# Mutating a minibinder against a lipocalin-like protein

The target was a lipocalin-like domain-containing protein from Ignavibacteria, possibly a single domain of it.

Target sequence: MNCFNSYFFLFLIFIAGNITAQSESSFNANFDLSRVEGVWIIDLRPTPDSEPYLKEFVIENIEGNSFSGIFYDTDFENGSFNLSWDKLYFAFTTKDASNTYFHSGYVEEEIMYGISFSPERSFTAPWRGKKND

Starting binder: EEDDEGKTLDEQVEDFIKRNVKDPKTRELVLKLAEKLLKYFKENPEKVKAMDPKEASKLGNKMINELQKENPDADGVVFQYLPMVFDFIKAKQ

In silico complex, binder last:
């Protein structure tokens, strides 16, 4: 069952209630970061009906909640995980000569879901990824 | 240069864009970007294989800036197609 959609619906119902009574939300916060480290194949296709556009997202040098890596052939060192939720959330930025790109997302059931944002180019680019062994 | 069906590079790029970009307005602008890119590589054939990602990004940003000046209402998604087109051209050389 996709608990995220159920959470959003149930959360709206319980605005006046307390969320801590939700026994079905016993998510395993014990993430195995060694399974996250490495190469993810991400699909950066511009629209759902365009052909796949596969690139690498490399997660490396995990220290606590911090990481570095390579996203779309661009090094970054400012990666940050948030391990306090039911999914493994992440965020980081990359830069080229002209623009800063903002990337965030989460990992759920071995699928990575991300969004990249460029204020200078006025785009929001959702993407998905899977671990490359 | 021609592919297995006797198509020029220009025709191959046009076909690639038509099958990947369905919205007519977006497609027209992506075709304009491709035309600029193809002209650049015809004038600089040695750059196609030698251009690293940073050089490619600089070229792409220049072409996007030029298109935005000509088409100030261009949707941001137009510019997301440019790396795909660039990689397609590079793979054919």

Every structure and outcome here was a computed prediction, with nothing measured at the bench.

## Round 1: N61S/I64Y/G76A

N61S/I64Y/G76A was predicted to bind far more weakly than the start, which remained the working design. In binder helix 4, Asn61 had hydrogen-bonded to target Asn99 and Arg121, and Ile64 had rested against that arginine. Binder Gly76, in helix 5, lay near it too. The variant could not be placed reliably. Lost hydrogen bonds or crowding were plausible causes, but the mutations could not be separated.

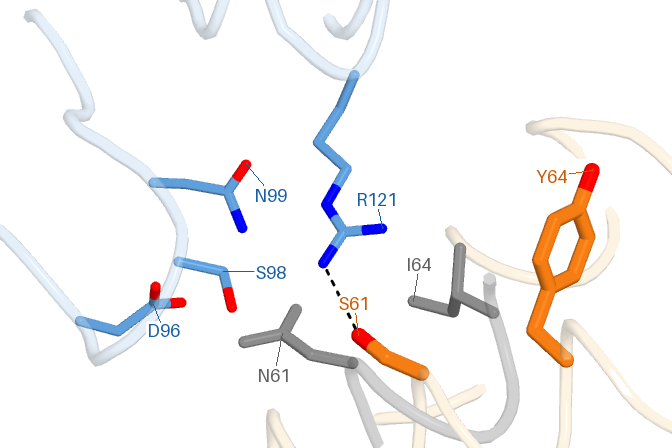
N61S and I64Y, with old side chains in gray, new ones in orange, and target Asp96, Ser98, Asn99 and Arg121 in blue. These views use one predicted model apiece and draw its polar contacts as dashes; the text counts only contacts that most of the models share.

## Round 2: R27K/N61H/I64L

Predicted binding was essentially unchanged by R27K/N61H/I64L, and the set was not kept. Binder His61 hydrogen-bonded to target Asp96 instead of Asn99, while retaining the bond to Arg121. Binder Leu64 leaned on that arginine as isoleucine had, and position 27, in helix 2, stayed out of the interface. Similar contacts appeared to have replaced the old ones.

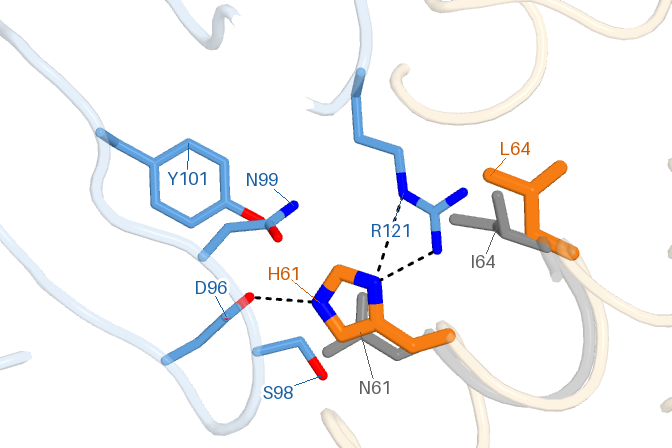
N61H and I64L beside target Asp96, Ser98, Asn99, Tyr101 and Arg121.

## Round 3: N20F/Q68S/Y81I/P83K

N20F/Q68S/Y81I/P83K left predicted binding about level, so the working design stood. In binder helix 1, Phe20 spread over target Pro46, Glu51 and Tyr53, where asparagine had met only Glu51. Binder positions 68, 81 and 83 gave up hydrogen bonds to target Arg121, Thr47 and Tyr53, respectively. Gains and losses may have cancelled.

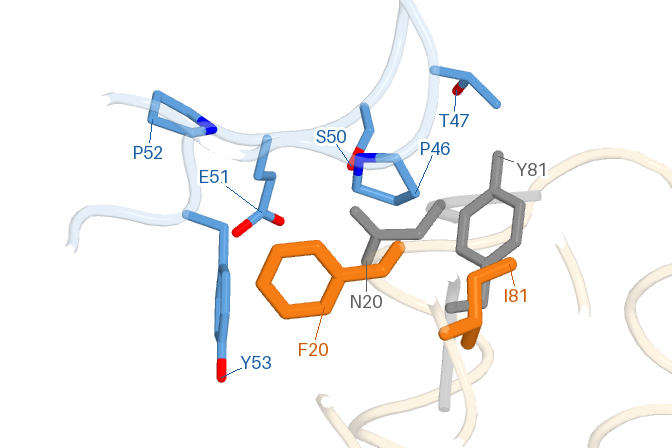
N20F and Y81I with target Pro46, Thr47, Glu51 and Tyr53.

## Round 4: G76I

With G76I alone, the binder was predicted to bind far more weakly. Its Gly76 had only grazed target Arg121, Ser122 and Phe123, and the variant had no dependable docking position. A branched side chain probably could not fit where helix 5 approached the target. The same shortage of room might have affected alanine in round 1.

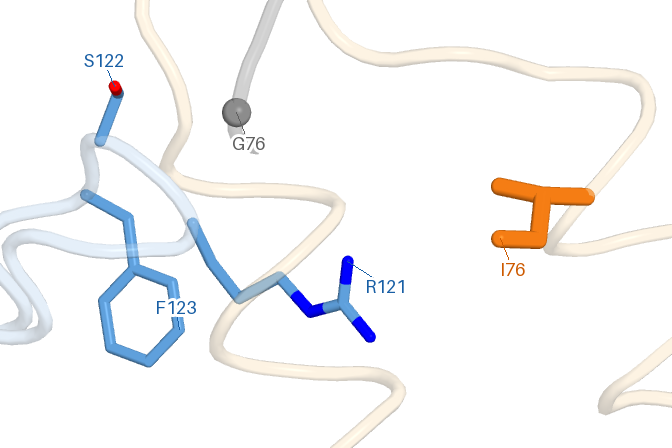
G76I laid onto the earlier design's pose, near target Arg121, Ser122 and Phe123.

## Round 5: R19E/N65Q/F79L

R19E/N65Q/F79L gave much weaker predicted binding. Binder Arg19 had formed a salt bridge with target Glu51, while binder Asn65 had hydrogen-bonded to target Arg121, which binder Phe79 also skimmed. No trustworthy complex emerged for the variant. Glutamate facing glutamate suggested repulsion, although either of the other mutations could have contributed.

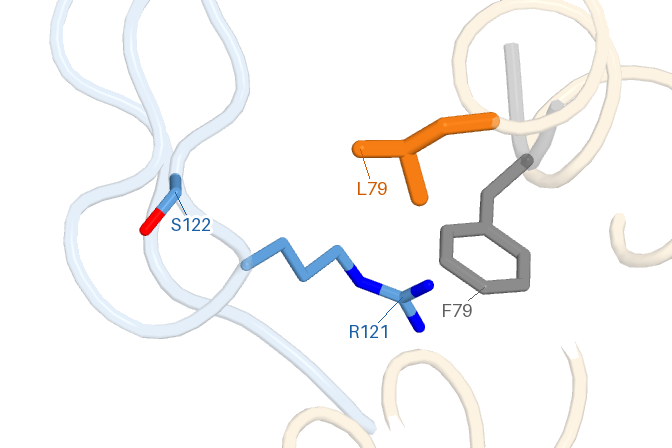
F79L next to target Arg121 and Ser122.

## Round 6: F16V/Q80M/Y81L/M84Q

The F16V/Q80M/Y81L/M84Q variant was predicted to bind more weakly. Binder positions 80, 81 and 84 in helix 5 had all covered target Pro46. Afterwards only Leu81 did, without tyrosine's hydrogen bond to target Thr47. Binder Val16 made no lasting contact, and binder Asn61 lost its hydrogen bonds. Uncovering the nonpolar proline ring may have outweighed new bonds from binder Asn65 to target Asp96 and Asn99.

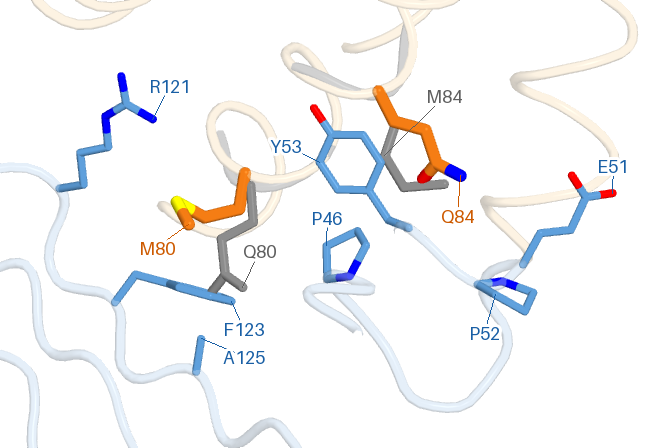
M84Q and Q80M with target Pro46, Tyr53, Arg121 and Phe123.

## Round 7: M84W

M84W was predicted to bind more tightly and became the working design. Binder Met84 had lain against target Pro46 and Tyr53. Tryptophan kept both and also reached Ser50 and Glu51 in the same target loop, suggesting that its broad ring filled this surface better. Elsewhere, binder Lys54 gained a salt bridge to target Asp75 and binder Asn65 a hydrogen bond to target Asp96, while binder Asn61 and Pro83 lost hydrogen bonds.

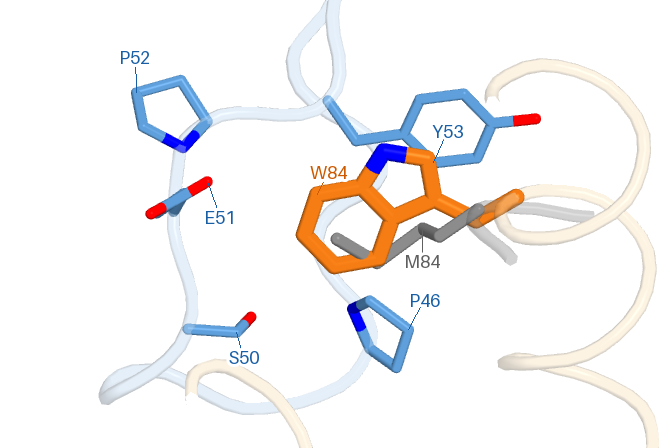
M84W against target Pro46, Ser50, Glu51, Pro52 and Tyr53.

## Round 8: K22F/Y81Q/D87N

Predicted binding fell sharply with K22F/Y81Q/D87N. In helix 5, binder Asp87 had held target Lys55 by a salt bridge and Tyr53 by a hydrogen bond, and neutral asparagine kept neither. The binder adopted a different pose, with its Gln81 at target Arg121 rather than Pro46 and Thr47, and its loop residue Phe22 on target Ala97. Losing both a charge and an aromatic ring may have released the original arrangement.

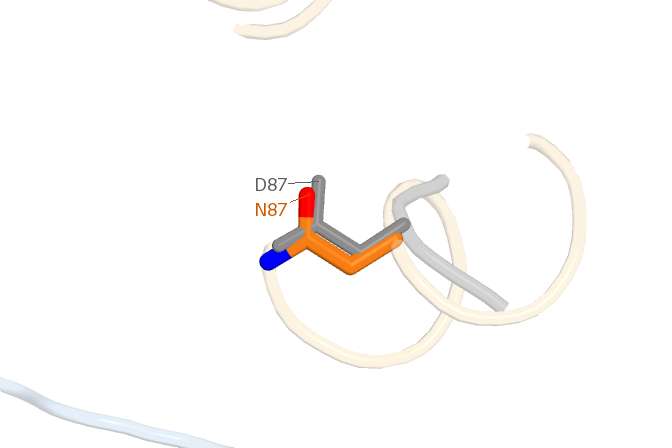
D87N, with the old binder laid onto the new pose and no target residue near enough to draw.

## Round 9: R19Q/K22A/I64Q

R19Q/K22A/I64Q was predicted to bind far more weakly than the working design. Its placement was too uncertain for contacts to be read. Binder Lys22 and Ile64 had only brushed target Asp49 and Arg121, respectively, so the clearest casualty was the salt bridge from binder Arg19 to target Glu51. That echoed round 5 without isolating the cause.

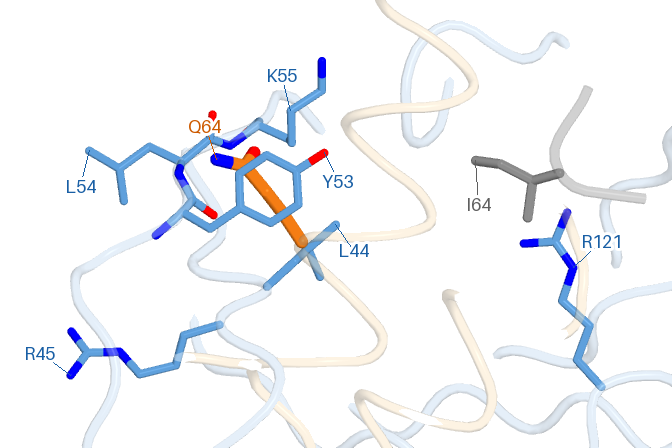
I64Q laid onto the earlier design's pose, with target Leu44, Arg45, Tyr53, Leu54, Lys55 and Arg121.

## Round 10: K54F/N65D/K69P/F79Y

A large loss in predicted binding followed K54F/N65D/K69P/F79Y. Binder position 54 lost its salt bridge to target Asp75, and position 65 its hydrogen bonds to target Asp96, Asn99 and Arg121. The pose shifted, with binder Tyr79 meeting target Asn99, Tyr101, Arg121 and Phe123. The new aspartate may have been repelled by target Asp96, and proline may have distorted binder helix 4.

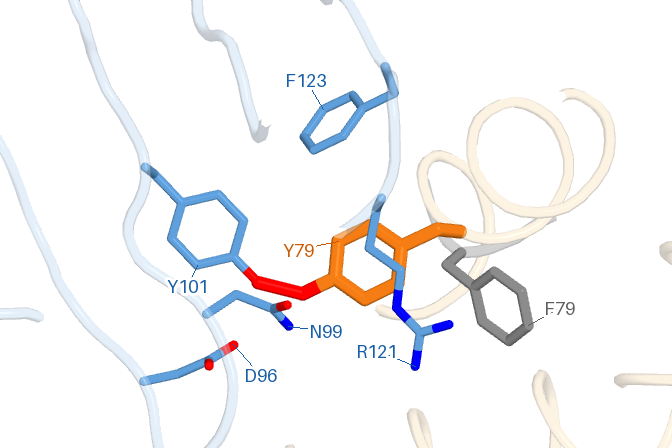
F79Y among target Asp96, Asn99, Tyr101, Arg121 and Phe123.

## Round 11: W84R

The single mutation W84R left the binder predicted to bind far more weakly. Its Trp84 had covered target Pro46, Ser50, Glu51 and Tyr53, whereas the arginine variant found no convincing fit. Even with an acidic residue nearby, this patch appeared to prefer a broad, largely nonpolar face to a flexible charged chain.

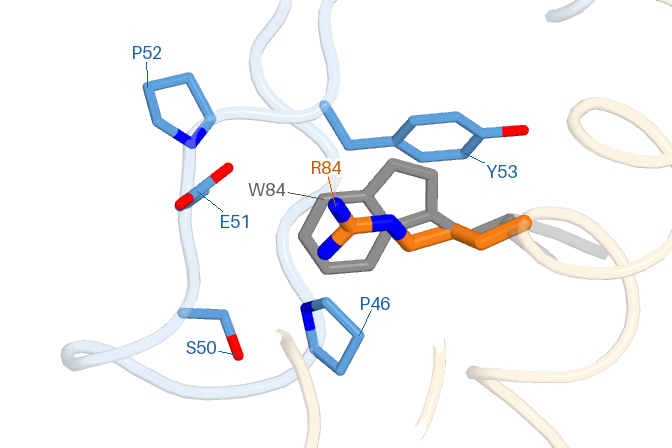
W84R beside target Pro46, Ser50, Glu51, Pro52 and Tyr53.

## Round 12: Q80M

On its own, Q80M greatly weakened predicted binding. Binder Gln80 had sat against target Pro46 and Phe123, and the variant's position on the target was unresolved. Methionine had also lacked the proline contact in round 6. Glutamine's shape or polar amide may have mattered, though its contacts did not explain so large a loss.

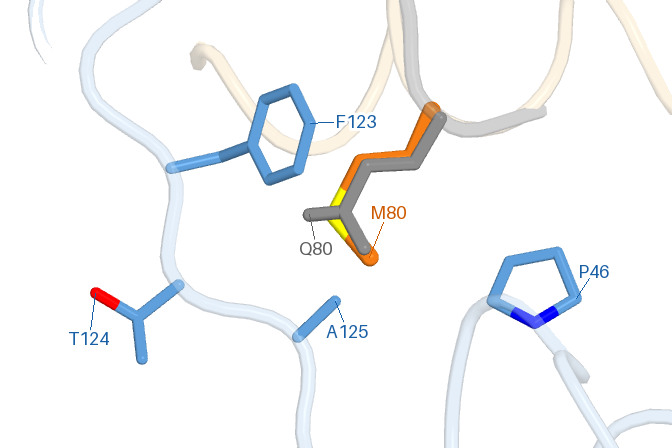
Q80M with target Pro46, Phe123, Thr124 and Ala125.

## Round 13: F16R

F16R was predicted to bind much more weakly. Binder Phe16, in helix 1, had made only glancing contact with target Glu51, yet the variant yielded no reliable complex. Interface contacts did not account for this. The ring may have supported the binder's own helix packing, a role poorly suited to a charged residue.

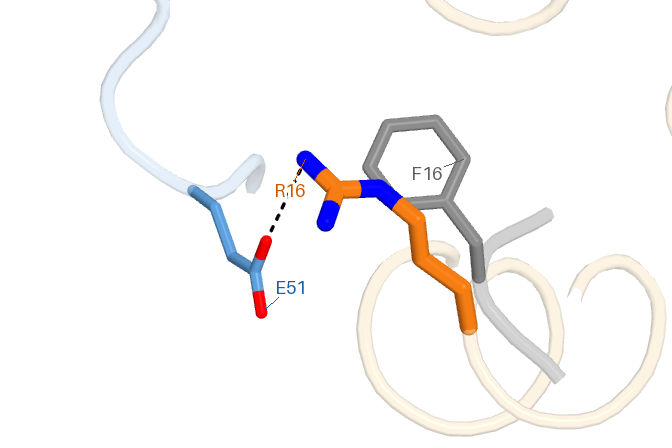
F16R near target Glu51.

## Round 14: D4L/K47E/S57A/P83I

Carrying D4L/K47E/S57A/P83I, the binder was predicted to bind more tightly, and all four mutations entered the working design. Binder Ile83 kept proline's contact with target Tyr72 and added Arg121, while binder Ala57 touched target Asp73 more lightly than serine had. Binder positions 4 and 47, in a loop and helix 3, stayed clear of the target. Replacing proline may have steadied helix 5 and added nonpolar surface, but no variant tested that alone.

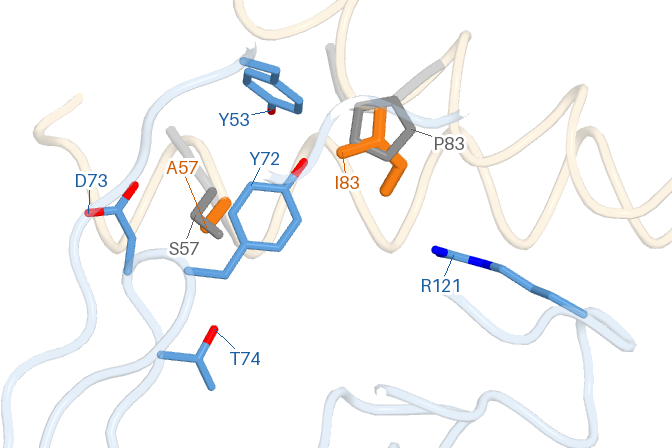
P83I and S57A with target Tyr53, Tyr72, Asp73, Thr74 and Arg121.

## Round 15: G60R

G60R made predicted binding far weaker. Binder Gly60, in helix 4, had no regular partner on the target. Arginine reached target Tyr72, but binder Asn61 and Ile83 lost contacts with target Arg121, and binder Gln68 lost its hydrogen bond to the backbone of target Glu120. The bulky, positive side chain probably disturbed the arrangement around the target's arginine.

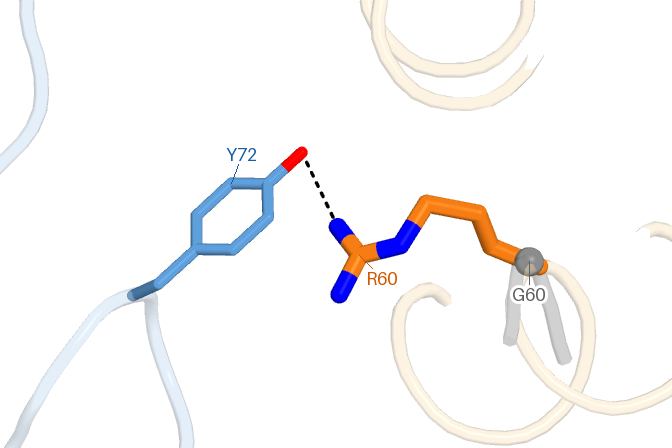
G60R next to target Tyr72.

## Round 16: R19E/K54R/Q68R/Y81H

The R19E/K54R/Q68R/Y81H variant was predicted to bind far more weakly, and it could not be docked with any certainty. Binder Arg19 and Lys54 had paired with target Glu51 and Asp75. Binder Gln68 had met target Glu120 and Arg121, and binder Tyr81 had hydrogen-bonded to target Thr47 and Ser50. The mutations at 19 and 68 would each have brought like charges together, a possible cause.

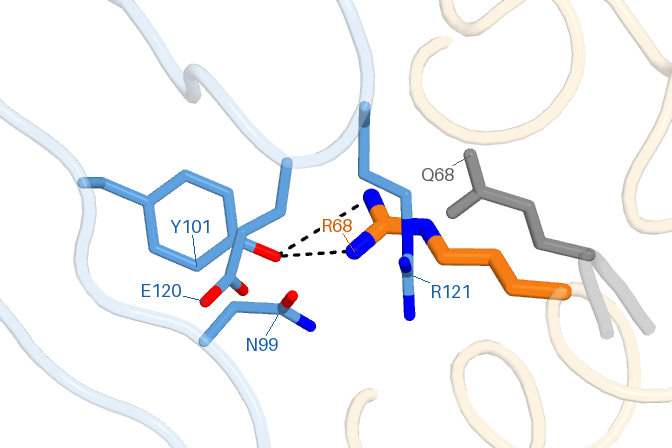
Q68R with target Asn99, Tyr101, Glu120 and Arg121.

## Round 17: E55Q/I64V/Y81F

Tighter binding was predicted for E55Q/I64V/Y81F, which became the working design. Binder Phe81 still lay against target Pro46 and Thr47 but lacked tyrosine's hydrogen bonds, suggesting that the hydroxyl was dispensable. In binder helix 4, Gln55 stayed off the target and Val64 remained peripheral. Target Arg121 gained a hydrogen bond from binder Gln80 and lost contact with binder Ile83. No single mutation could be credited.

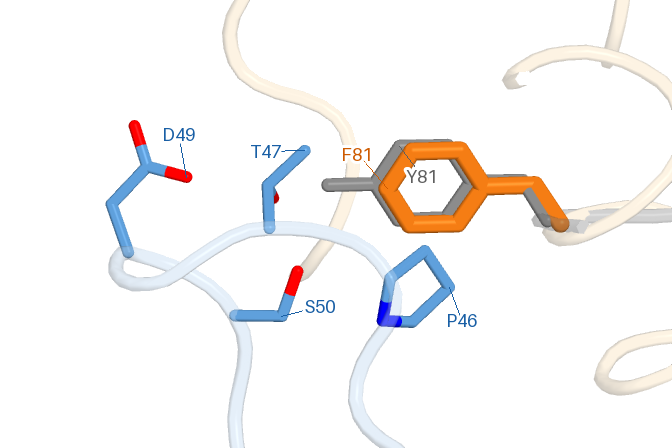
Y81F beside target Pro46, Thr47, Asp49 and Ser50.

## The final design

The best design came from round 17 and carried D4L/K47E/E55Q/S57A/I64V/Y81F/P83I/M84W. It was predicted to bind far more tightly than the start, through a confidently modelled interface.

Final binder: EEDLEGKTLDEQVEDFIKRNVKDPKTRELVLKLAEKLLKYFKENPEEVKAMDPKQAAKLGNKMVNELQKENPDADGVVFQFLIWVFDFIKAKQ

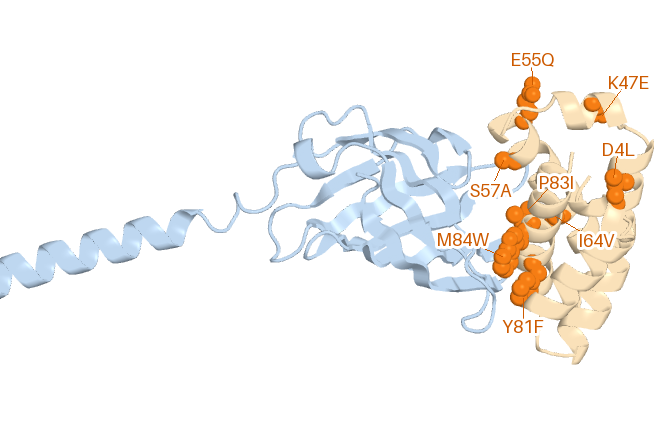
The whole final complex, with the target in pale blue, the binder in pale orange and side chains that differ from the start as orange spheres.

## What this target wants from a binder

The predictions favored aromatic cover from binder helix 5 over the target loop from Pro46 to Tyr53. Tryptophan at binder position 84 had the clearest support, as the only gain from a lone mutation. Binder position 80 favored glutamine over methionine against target Pro46 and Phe123. Binder Phe81 on the loop and Ile83 on target Tyr72 also fitted, though both arrived with other mutations.

Around this patch, the favored designs offered complementary charges: binder Arg19 to target Glu51, binder Lys54 to target Asp75, and binder Asp87 to target Lys55. Neutral amides at binder positions 65 and 68 supplied hydrogen bonds around target Asp96, Asn99, Glu120 and Arg121. These binder positions were only mutated in groups, so their individual weights remained uncertain.

The predictions disfavored bulky replacements for binder Gly60 and Gly76, arginine at binder positions 16 or 84, and every set that removed binder Arg19. Having little contact with the target did not make a position safe to change.